The target is CTP pyrophosphohydrolase, with this sequence: MTEDTRIRMKFKPKRIFQMRVAGIAFRDGHVLVHRATHEKFWSFPGGRAEMGEQSQETLAREMVEELGVEAKVGRLLWVVENFFHYEGKDWHELGFYYLMELPEIFPFHEENIVHRMQDGKHPLEFRWARATTESLTQLDIPPYFIAGQIENLPASVQHVVWDDRNLDDK

The starting binder is an antibody Fv: VH: EVQLVQSGAEVKKPGSSVKVSCKASGYTFTSYFMSWVRQAPGQGLEWMGEINLYDGFTYYAQKFQGRVTITADESTSTAYMELSSLRSEDTAVYYCARESTETLALDYWGQGTLVTVSS VL: NFMLTQPHSVSESPGKTVTISCTRSSGSIWYSTIQWYQQRPGSAPTTVIYRNTNRPSGVPDRFSGSIDSSSNSASLTISGLKTEDEADYYCQSSYSYQNLKVFGGGTKLTVL

Here is the predicted structure of the unmutated complex.
């Protein structure tokens, strides 16, 4: 039985902190996104960091686990303090978003699901989405500021505070 | 053929409760959300809440919080909506509607259940 | 905690184009995903647009959806109007991971 070393802390009442690392992979004017099929939103592929693990290592490990490939981890784009309300809880997420390259053997299709896998009890599906603000907004990909920057990535890492807990003010 | 079949019309007195059922067939019940939407006579659609049948979590519109309870029975593929402390303005047609996580649309609707609240 | 405001009614002649607006009262419409439903008298609604701009299979391409951030609104546009398009139309906003839905007040489309 493997000890759970994933970085997630629970605080009363109903507050969660976690550290997540995700990758932005471009191919043919598209970015790779995934969704748990029981959830309504899409997100960039990644997962929780583990204790003692550097964030580049987290991303590489998650891409082997989820996609079965060795991703080339590139530069850091965003460090995000992400605040959102989800499943009746207040989440405080420290997110690292890296540019990454996937090997050519990983499939591409403009519209179809290109990969599926089981993450615990949750089936995941992966697709390529057009790398435009309009396309990513249509797919409902938090944190939402990324859709606004996907066509003009930052030249150097940006620290972003994104608070979705009250979308009425956004 | 996806079908949502609702229980029959009801006449209720103010202060009582009503429980409307919605039996699903033709698809995997636990792979979708089920919403409840009402429509008062001559009025628009009003979302009441939903249940994620995959994990059982429920979500309610603020207006109905505390008065509505949404439940489901997987063994019979049936969802339920119970509205308590009924008032005359609760007179409406109540719909169940299946929500696809891919489209976010309510893609199949029950036939509707008229609930009349009168003294 | 926001409202979606639609005109109460719109009318236009067969063959023409009509646009039905859906304006969000507070917060940005970009953070919600807009669906559009058609409802004929005595029937349950049916989907004509999902995720802002997409048509379900079987919905004619003369139906289209759009988002305008400057006016904080979504629009349903129906070109080449036919008498069969006469119905009530509702916009609906979803916040996917917050699981909140809001319907607009509805618009009666009359085809004269």
């Amino acid at each position: 039985m493997t000890e759970d070393t994933r970085i997630r802390m629970k605080f009363k009442p109903k507050r969660i902190f976690q550290m997540r690392v995700a990758g932005i992979a471009f191919r043919d004017g598209h970015v790779l996104v995934h969704r748990a099929t029981h959830e309504k939103f899409w997100s960039f592929p990644g997962g929780r960091a583990e204790m003692g693990e550097q964030s580049q290592e987290t991303l590489a490990r998650e891409m082997v686990e989820e996609l079965g490939v060795e991703a080339k981890v590139g530069r850091l784009l965003w460090v995000v303090e992400n605040f959102f309300h989800y499943e009746g809880k207040d989440w405080h997420e420290l997110g690292f978003y890296y540019l990454m390259e996937l090997p050519e053997i990983f499939p591409f299709h403009e519209e179809n699901i290109v990969h599926r896998m089981q993450d615990g009890k949750h089936p995941l599906e992966f697709r390529w989405a057009r790398a435009t603000t309009e396309s990513l907004t249509q797919l409902d990909i938090p944190p939402y500021f990324i859709a606004g920057q996907i066509e003009n990535l930052p030249a150097s890492v940006q620290h972003v505070v994104w608070d979705d807990r009250n979308l009425d003010d956004k | 053929e996806v079908q949502l079949v609702q229980s029959g019309a009801e006449v209720k007195k103010p202060g009582s409760s009503v429980k409307v059922s919605c039996k699903a067939s033709g698809y995997t019940f636990t792979s979708y959300f089920m919403s409840w939407v009402r429509q008062a006579p001559g009025q628009g659609l009003e979302w009441m809440g939903e249940i994620n049948l995959y994990d059982g979590f429920t979500y309610y519109a603020q207006k109905f919080q505390g008065r509505v309870t949404i439940t489901a029975d997987e063994s019979t593929s049936t969802a339920y909506m119970e509205l308590s402390s009924l008032r005359s303005e609760d007179t409406a047609v109540y719909y169940c509607a299946r929500e696809s996580t891919e489209t976010l649309a309510l893609d199949y609707w029950g036939q509707g259940t008229l609930v009349t609240v009168s003294s | 905690n926001f409202m979606l405001t639609q005109p109460h009614s719109v009318s236009e002649s067969p063959g023409k184009t009509v646009t039905i607006s859906c304006t969000r009262s507070s917060g940005s419409i970009w953070y919600s995903t807009i669906q559009w439903y058609q409802q004929r008298p005595g029937s349950a609604p049916t989907t004509v647009i999902y995720r802002n701009t997409n048509r379900p299979s079987g919905v004619p391409d003369r139906f289209s959806g759009s988002i305008d951030s400057s006016s904080n609104s979504a629009s349903l546009t129906i070109s080449g109007l036919k008498t069969e398009d006469e119905a009530d139309y509702y916009c609906q906003s979803s916040y996917s991971y917050q699981n909140l839905k809001v319907f607009g007040g509805g618009t009666k489309l009359t085809v004269l």

The site takes in a target loop around Lys40, a stretch from Thr137 to Tyr144, and an acidic C-terminal region that also holds Trp162 and Leu167. Binder residues are marked VH or VL and numbered sequentially along each chain. All structures and changes in binding come from computational prediction, and none is measured. Each variant is built on the template, the best design so far. At first that is the starting Fv, which has no reliable pose on the target.

## VH Glu99 to arginine

How does arginine in place of VH Glu99 compare with the template? It is predicted to bind less well. The change reverses a charge in CDR-H3, but neither design settles on the target reliably, so contacts cannot explain the decline.

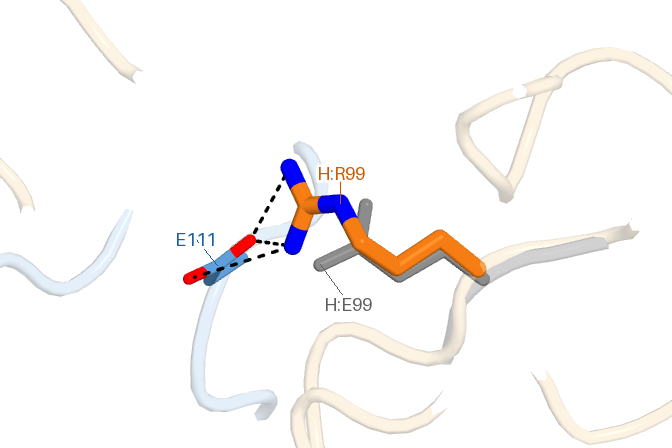
Arginine (orange) replaces VH Glu99 (gray) near target Glu111 (blue), with the old binder laid onto the new pose. Here and below, any dashes link polar atoms that lie close in one sampled model; a bond that most other predictions lack is treated as absent in the text.

## VL Gly27 to histidine

Is it true that histidine in place of VL Gly27 would boost affinity? No, predicted affinity stays level. The variant does take a defined pose, in which this CDR-L1 histidine hydrogen-bonds to the backbone of target Asn166 and Leu167 and rests against Leu167. Even so, the template stays as it is.

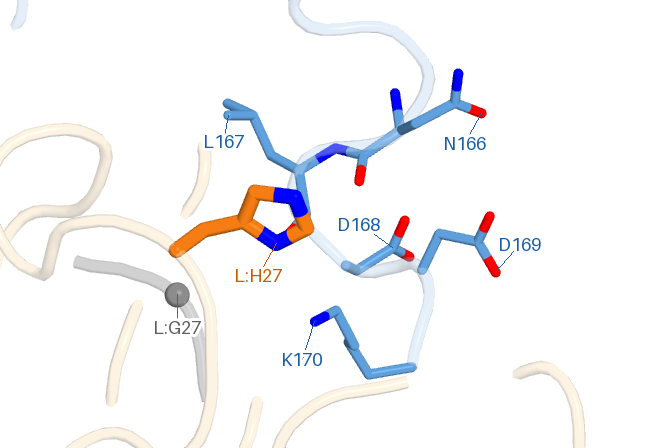
Histidine replaces VL Gly27 beside target residues Asn166 to Lys170.

## VH Phe33 to threonine

Is threonine in place of VH Phe33 deleterious to binding? Yes, it is predicted to be. A small polar group replaces an aromatic ring in CDR-H1, but without a trustworthy pose before or after, the cause remains open.

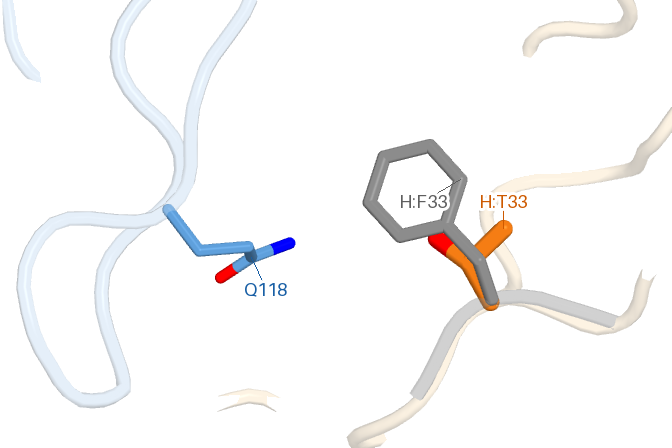
Threonine replaces VH Phe33 near target Gln118, with the old binder laid onto the new pose.

## VL Tyr95 to arginine

How does the binder fare with arginine in place of VL Tyr95? It probably outperforms the template by a wide margin. Where the tyrosine design has no settled pose, this CDR-L3 arginine forms salt bridges with target Asp164 and Asp168 and lies against Leu167. A long, positive side chain suits this acidic patch and plausibly anchors the Fv. This variant becomes the template.

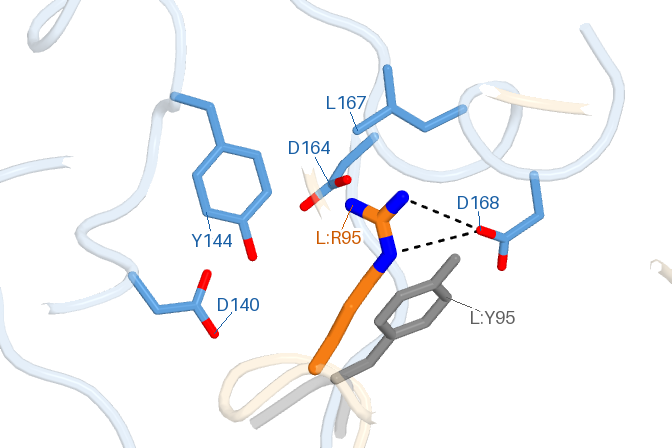
Arginine replaces VL Tyr95 among target Asp140, Tyr144, Asp164, Leu167 and Asp168.

## VL Ser26 to tyrosine

Would tyrosine in place of VL Ser26 raise affinity? No, computed affinity holds steady. The CDR-L1 serine's hydrogen bond to the backbone of target Asp168 gives way to ring packing against Asp169, while VL Arg51 gains a hydrogen bond to the backbone of target Lys40. The trade appears even, and serine stays.

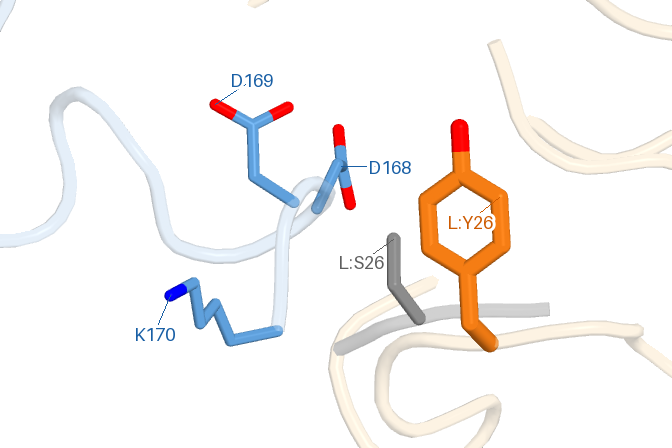
Tyrosine replaces VL Ser26 near target Asp168, Asp169 and Lys170.

## VL Tyr31 to aspartate

Does aspartate in place of VL Tyr31 harm binding? Yes, the predicted harm is severe. This CDR-L1 tyrosine nestles against target Tyr144, Trp162 and Leu167, and with aspartate the pose becomes uncertain. A short, charged group presumably cannot cover that hydrophobic surface, and nearby target acids may repel it.

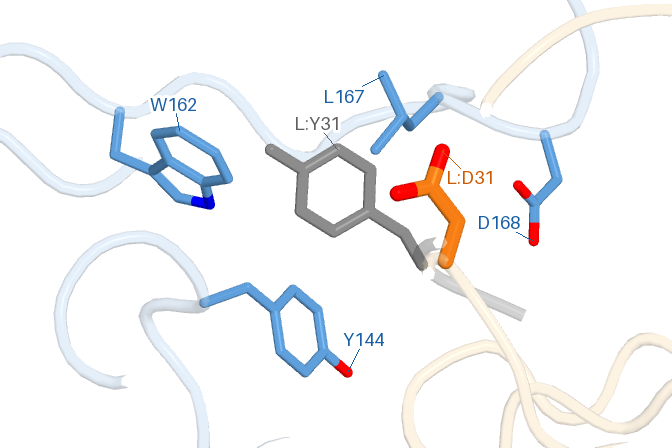
Aspartate replaces VL Tyr31 beside target Tyr144, Trp162, Leu167 and Asp168.

## VL Ser28 to threonine

How does threonine in place of VL Ser28 measure up? It probably matches the template. The CDR-L1 serine only grazes target Leu167 and Lys170, and threonine grazes just Leu167. An extra methyl group seems to have little to do at this fringe, and it is not kept.

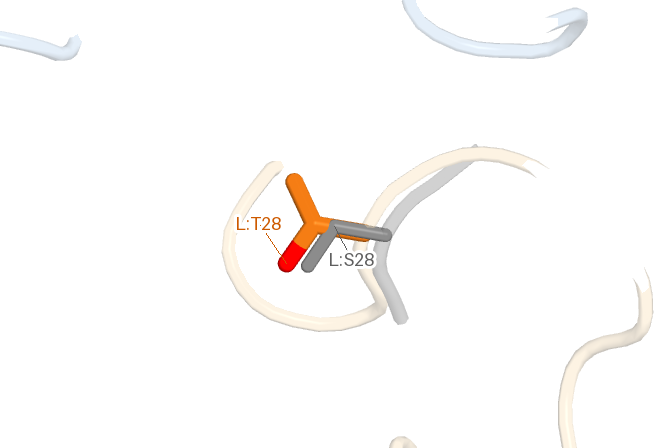
Threonine replaces VL Ser28, with no target residue close enough to be drawn.

## VL Gln98 to arginine

Is it true that arginine in place of VL Gln98 would tighten binding? No, modelled affinity is about the same. The CDR-L3 glutamine hydrogen-bonds to the backbone of target Asp164. Arginine keeps that bond, reaches the backbone of Arg165 and forms a salt bridge with Asp168. Perhaps this adds little because VL Arg95 already pairs with Asp168. Glutamine stays.

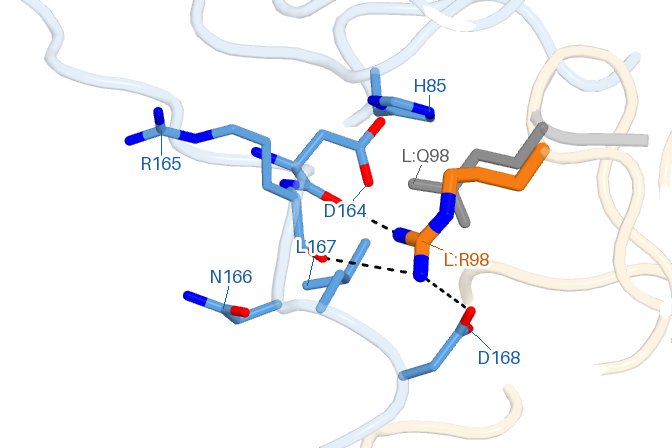
Arginine replaces VL Gln98 near target His85 and residues Asp164 to Asp168.

## VL Trp30 to leucine

Is leucine in place of VL Trp30 deleterious? No, it is predicted to be advantageous. The CDR-L1 tryptophan presses on target Thr137, which leucine only brushes. Elsewhere, VL Arg51 gains hydrogen bonds to the backbone of target Lys40 and Leu139, while VL Ser96 loses its packing against target Asp140. The smaller side chain may let neighboring loops sit more favorably. Leucine joins the template.

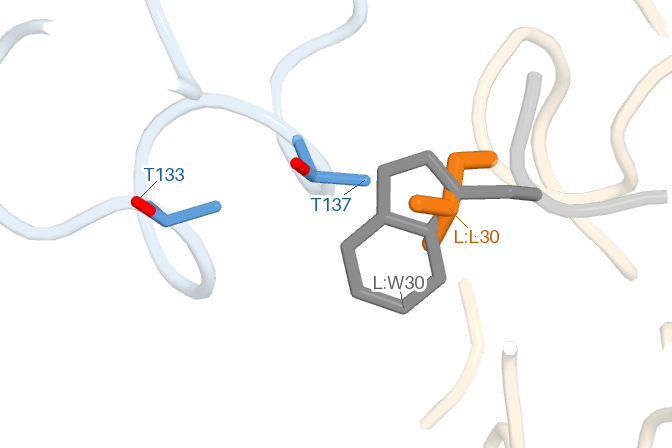
Leucine replaces VL Trp30 near target Thr133 and Thr137.

## VH Phe33 to lysine

What does lysine in place of VH Phe33 do to the binder? It probably leaves it far behind the template. The phenylalanine ring lies against target Lys40, whereas the lysine variant has no dependable pose. Like charges may repel here, though threonine's earlier decline suggests that losing the ring also matters.

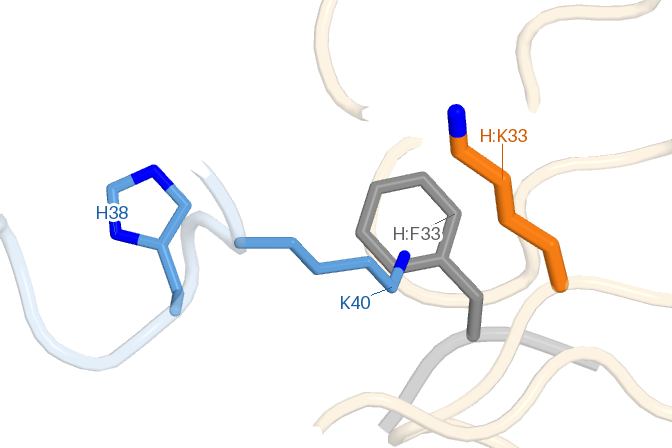
Lysine replaces VH Phe33 near target His38 and Lys40.

## VL Arg51 to tyrosine

Would tyrosine in place of VL Arg51 boost affinity? No, predicted affinity falls sharply. This CDR-L2 arginine hydrogen-bonds to the backbone of target Lys40, Gln138 and Leu139, and packs along the latter two. With tyrosine, no clear pose remains. A rigid ring with a single hydroxyl probably cannot stand in for arginine's spread of hydrogen-bond donors.

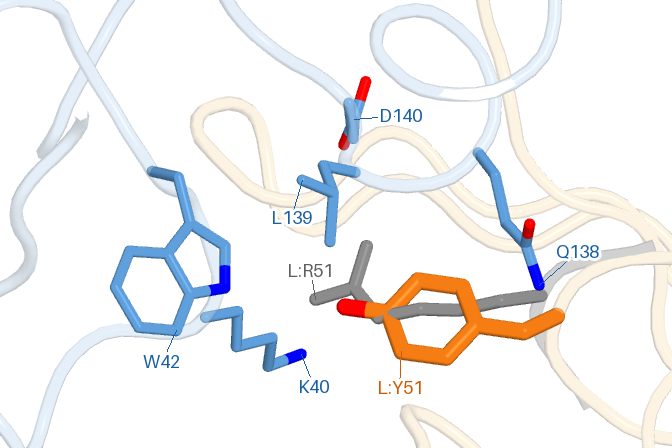
Tyrosine replaces VL Arg51 among target Lys40, Trp42, Gln138, Leu139 and Asp140.

## VL Gln98 to histidine

Does histidine in place of VL Gln98 hurt binding? No, it is computed to be neutral. In the current template, glutamine merely skims target His85, Asp164, Arg165 and Asp168, and histidine skims only Asp168. Together with the arginine result, this suggests a tolerant position. The template is unchanged.

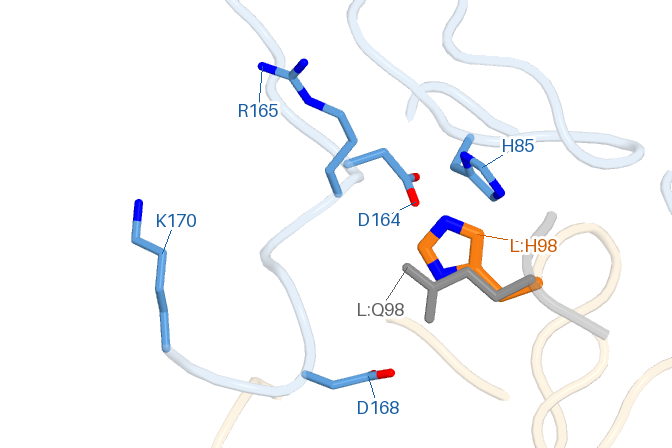
Histidine replaces VL Gln98 near target His85, Asp164, Arg165, Asp168 and Lys170.

## VL Tyr31 to valine

How does valine in place of VL Tyr31 compare with the template? It probably underperforms. Valine keeps the contact with target Leu167 but loses Tyr144 and Trp162, and VL Arg51 loses its bond to the backbone of target Lys40. The setback is milder than with aspartate, suggesting that hydrophobicity helps but that spanning the patch takes a larger side chain.

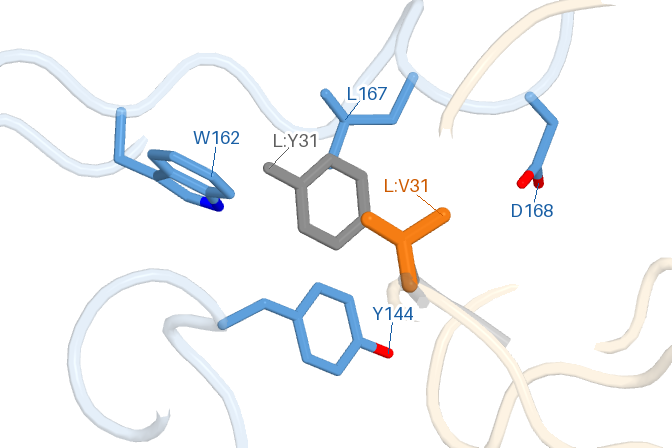
Valine replaces VL Tyr31 beside target Tyr144, Trp162, Leu167 and Asp168.

## VH Glu99 to histidine

Is it true that histidine in place of VH Glu99 would raise affinity? No, expected affinity drops steeply. Glutamate lies against target Lys40 and forms a salt bridge with it, while the histidine variant cannot be placed with confidence. Since arginine also fares worse here, the negative charge is likely what counts.

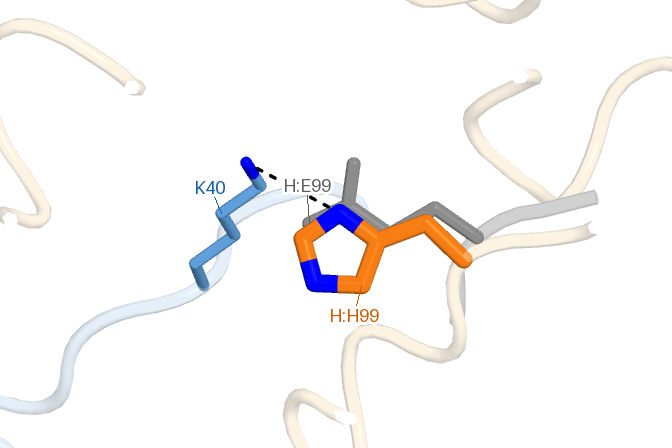
Histidine replaces VH Glu99 beside target Lys40.

## VL Asn99 to arginine

Is arginine in place of VL Asn99 detrimental? No, its predicted effect is neutral. This CDR-L3 position exchanges a hydrogen bond to target Lys40 for a salt bridge with Glu39. Meanwhile, VL Gln98 gains a hydrogen bond to target Asp164, and VL Arg51 loses its bond to the backbone of target Lys40. Gains and losses seem to cancel, and asparagine stays.

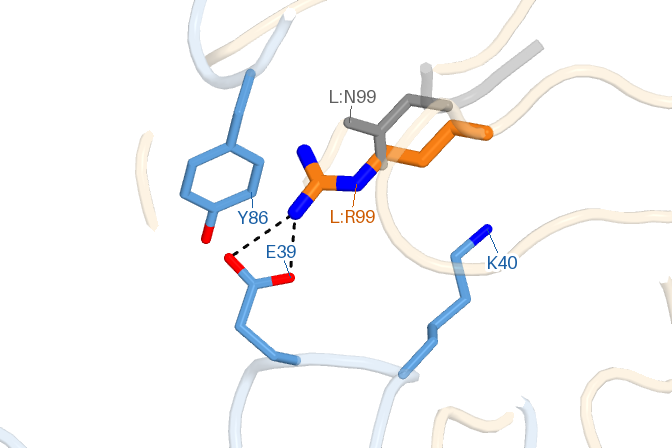
Arginine replaces VL Asn99 near target Glu39, Lys40 and Tyr86.

## VL Ser32 to glycine

How does the binder fare with glycine in place of VL Ser32? It probably outperforms the template. The CDR-L1 serine has no lasting contact, whereas glycine's backbone hydrogen-bonds to target Asp140. VL Ser96 gains packing against Asp140 and a bond to its backbone, and VL Gln98 bonds to target Asp164, although VL Arg51 releases the backbone of target Lys40. Removing the side chain may give the loop room or flexibility to approach. The change is kept.

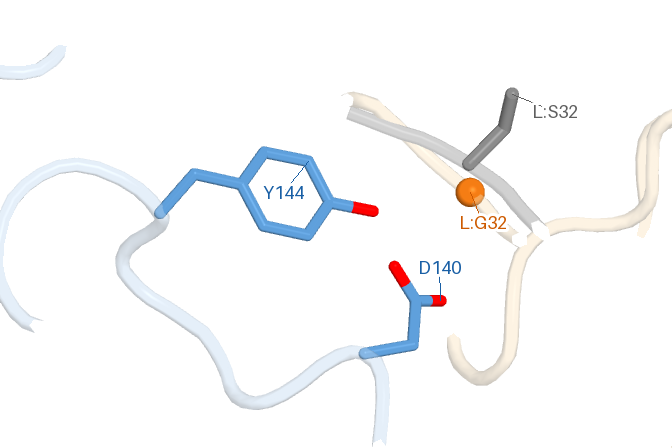
Glycine replaces VL Ser32 near target Asp140 and Tyr144.

## The resulting design

The best design overall carries VL Arg95, VL Leu30 and VL Gly32. It has a confidently modelled interface and is predicted to bind far better than the start.

Its sequence is: VH: EVQLVQSGAEVKKPGSSVKVSCKASGYTFTSYFMSWVRQAPGQGLEWMGEINLYDGFTYYAQKFQGRVTITADESTSTAYMELSSLRSEDTAVYYCARESTETLALDYWGQGTLVTVSS VL: NFMLTQPHSVSESPGKTVTISCTRSSGSILYGTIQWYQQRPGSAPTTVIYRNTNRPSGVPDRFSGSIDSSSNSASLTISGLKTEDEADYYCQSSRSYQNLKVFGGGTKLTVL

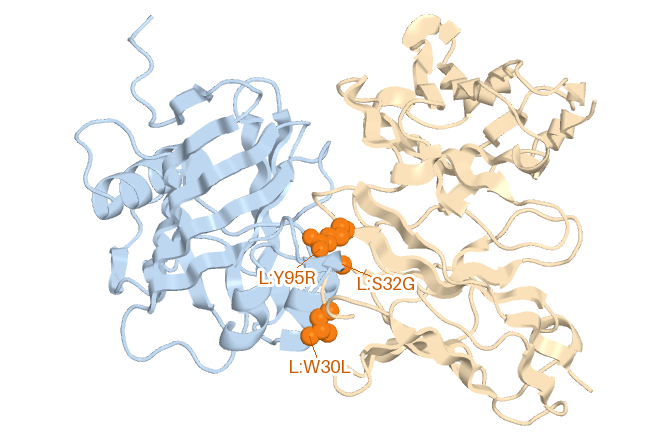
The whole complex shows the target in pale blue and the binder in pale orange, with side chains that differ from the start as orange spheres.

So what does this target want from a binder? At its C-terminal region, the predictions favor a long, positive side chain at VL 95, paired with target Asp164 and Asp168, and an aromatic ring at VL 31 across target Tyr144, Trp162 and Leu167. Around target Lys40, they favor an acid at VH 99 and a ring at VH 33. Along target Thr137 to Asp140, they favor arginine at VL 51 to engage the backbone, with less bulk nearby: leucine at VL 30 and glycine at VL 32.

The predictions argue against putting positive charge at VH 33 or VH 99, shrinking or acidifying VL Tyr31, and exchanging VL Arg51 for a ring. VL positions 26, 27, 28, 98 and 99 tolerate the changes tried without benefiting, even where a new salt bridge appears, so an added contact alone does not promise stronger predicted binding.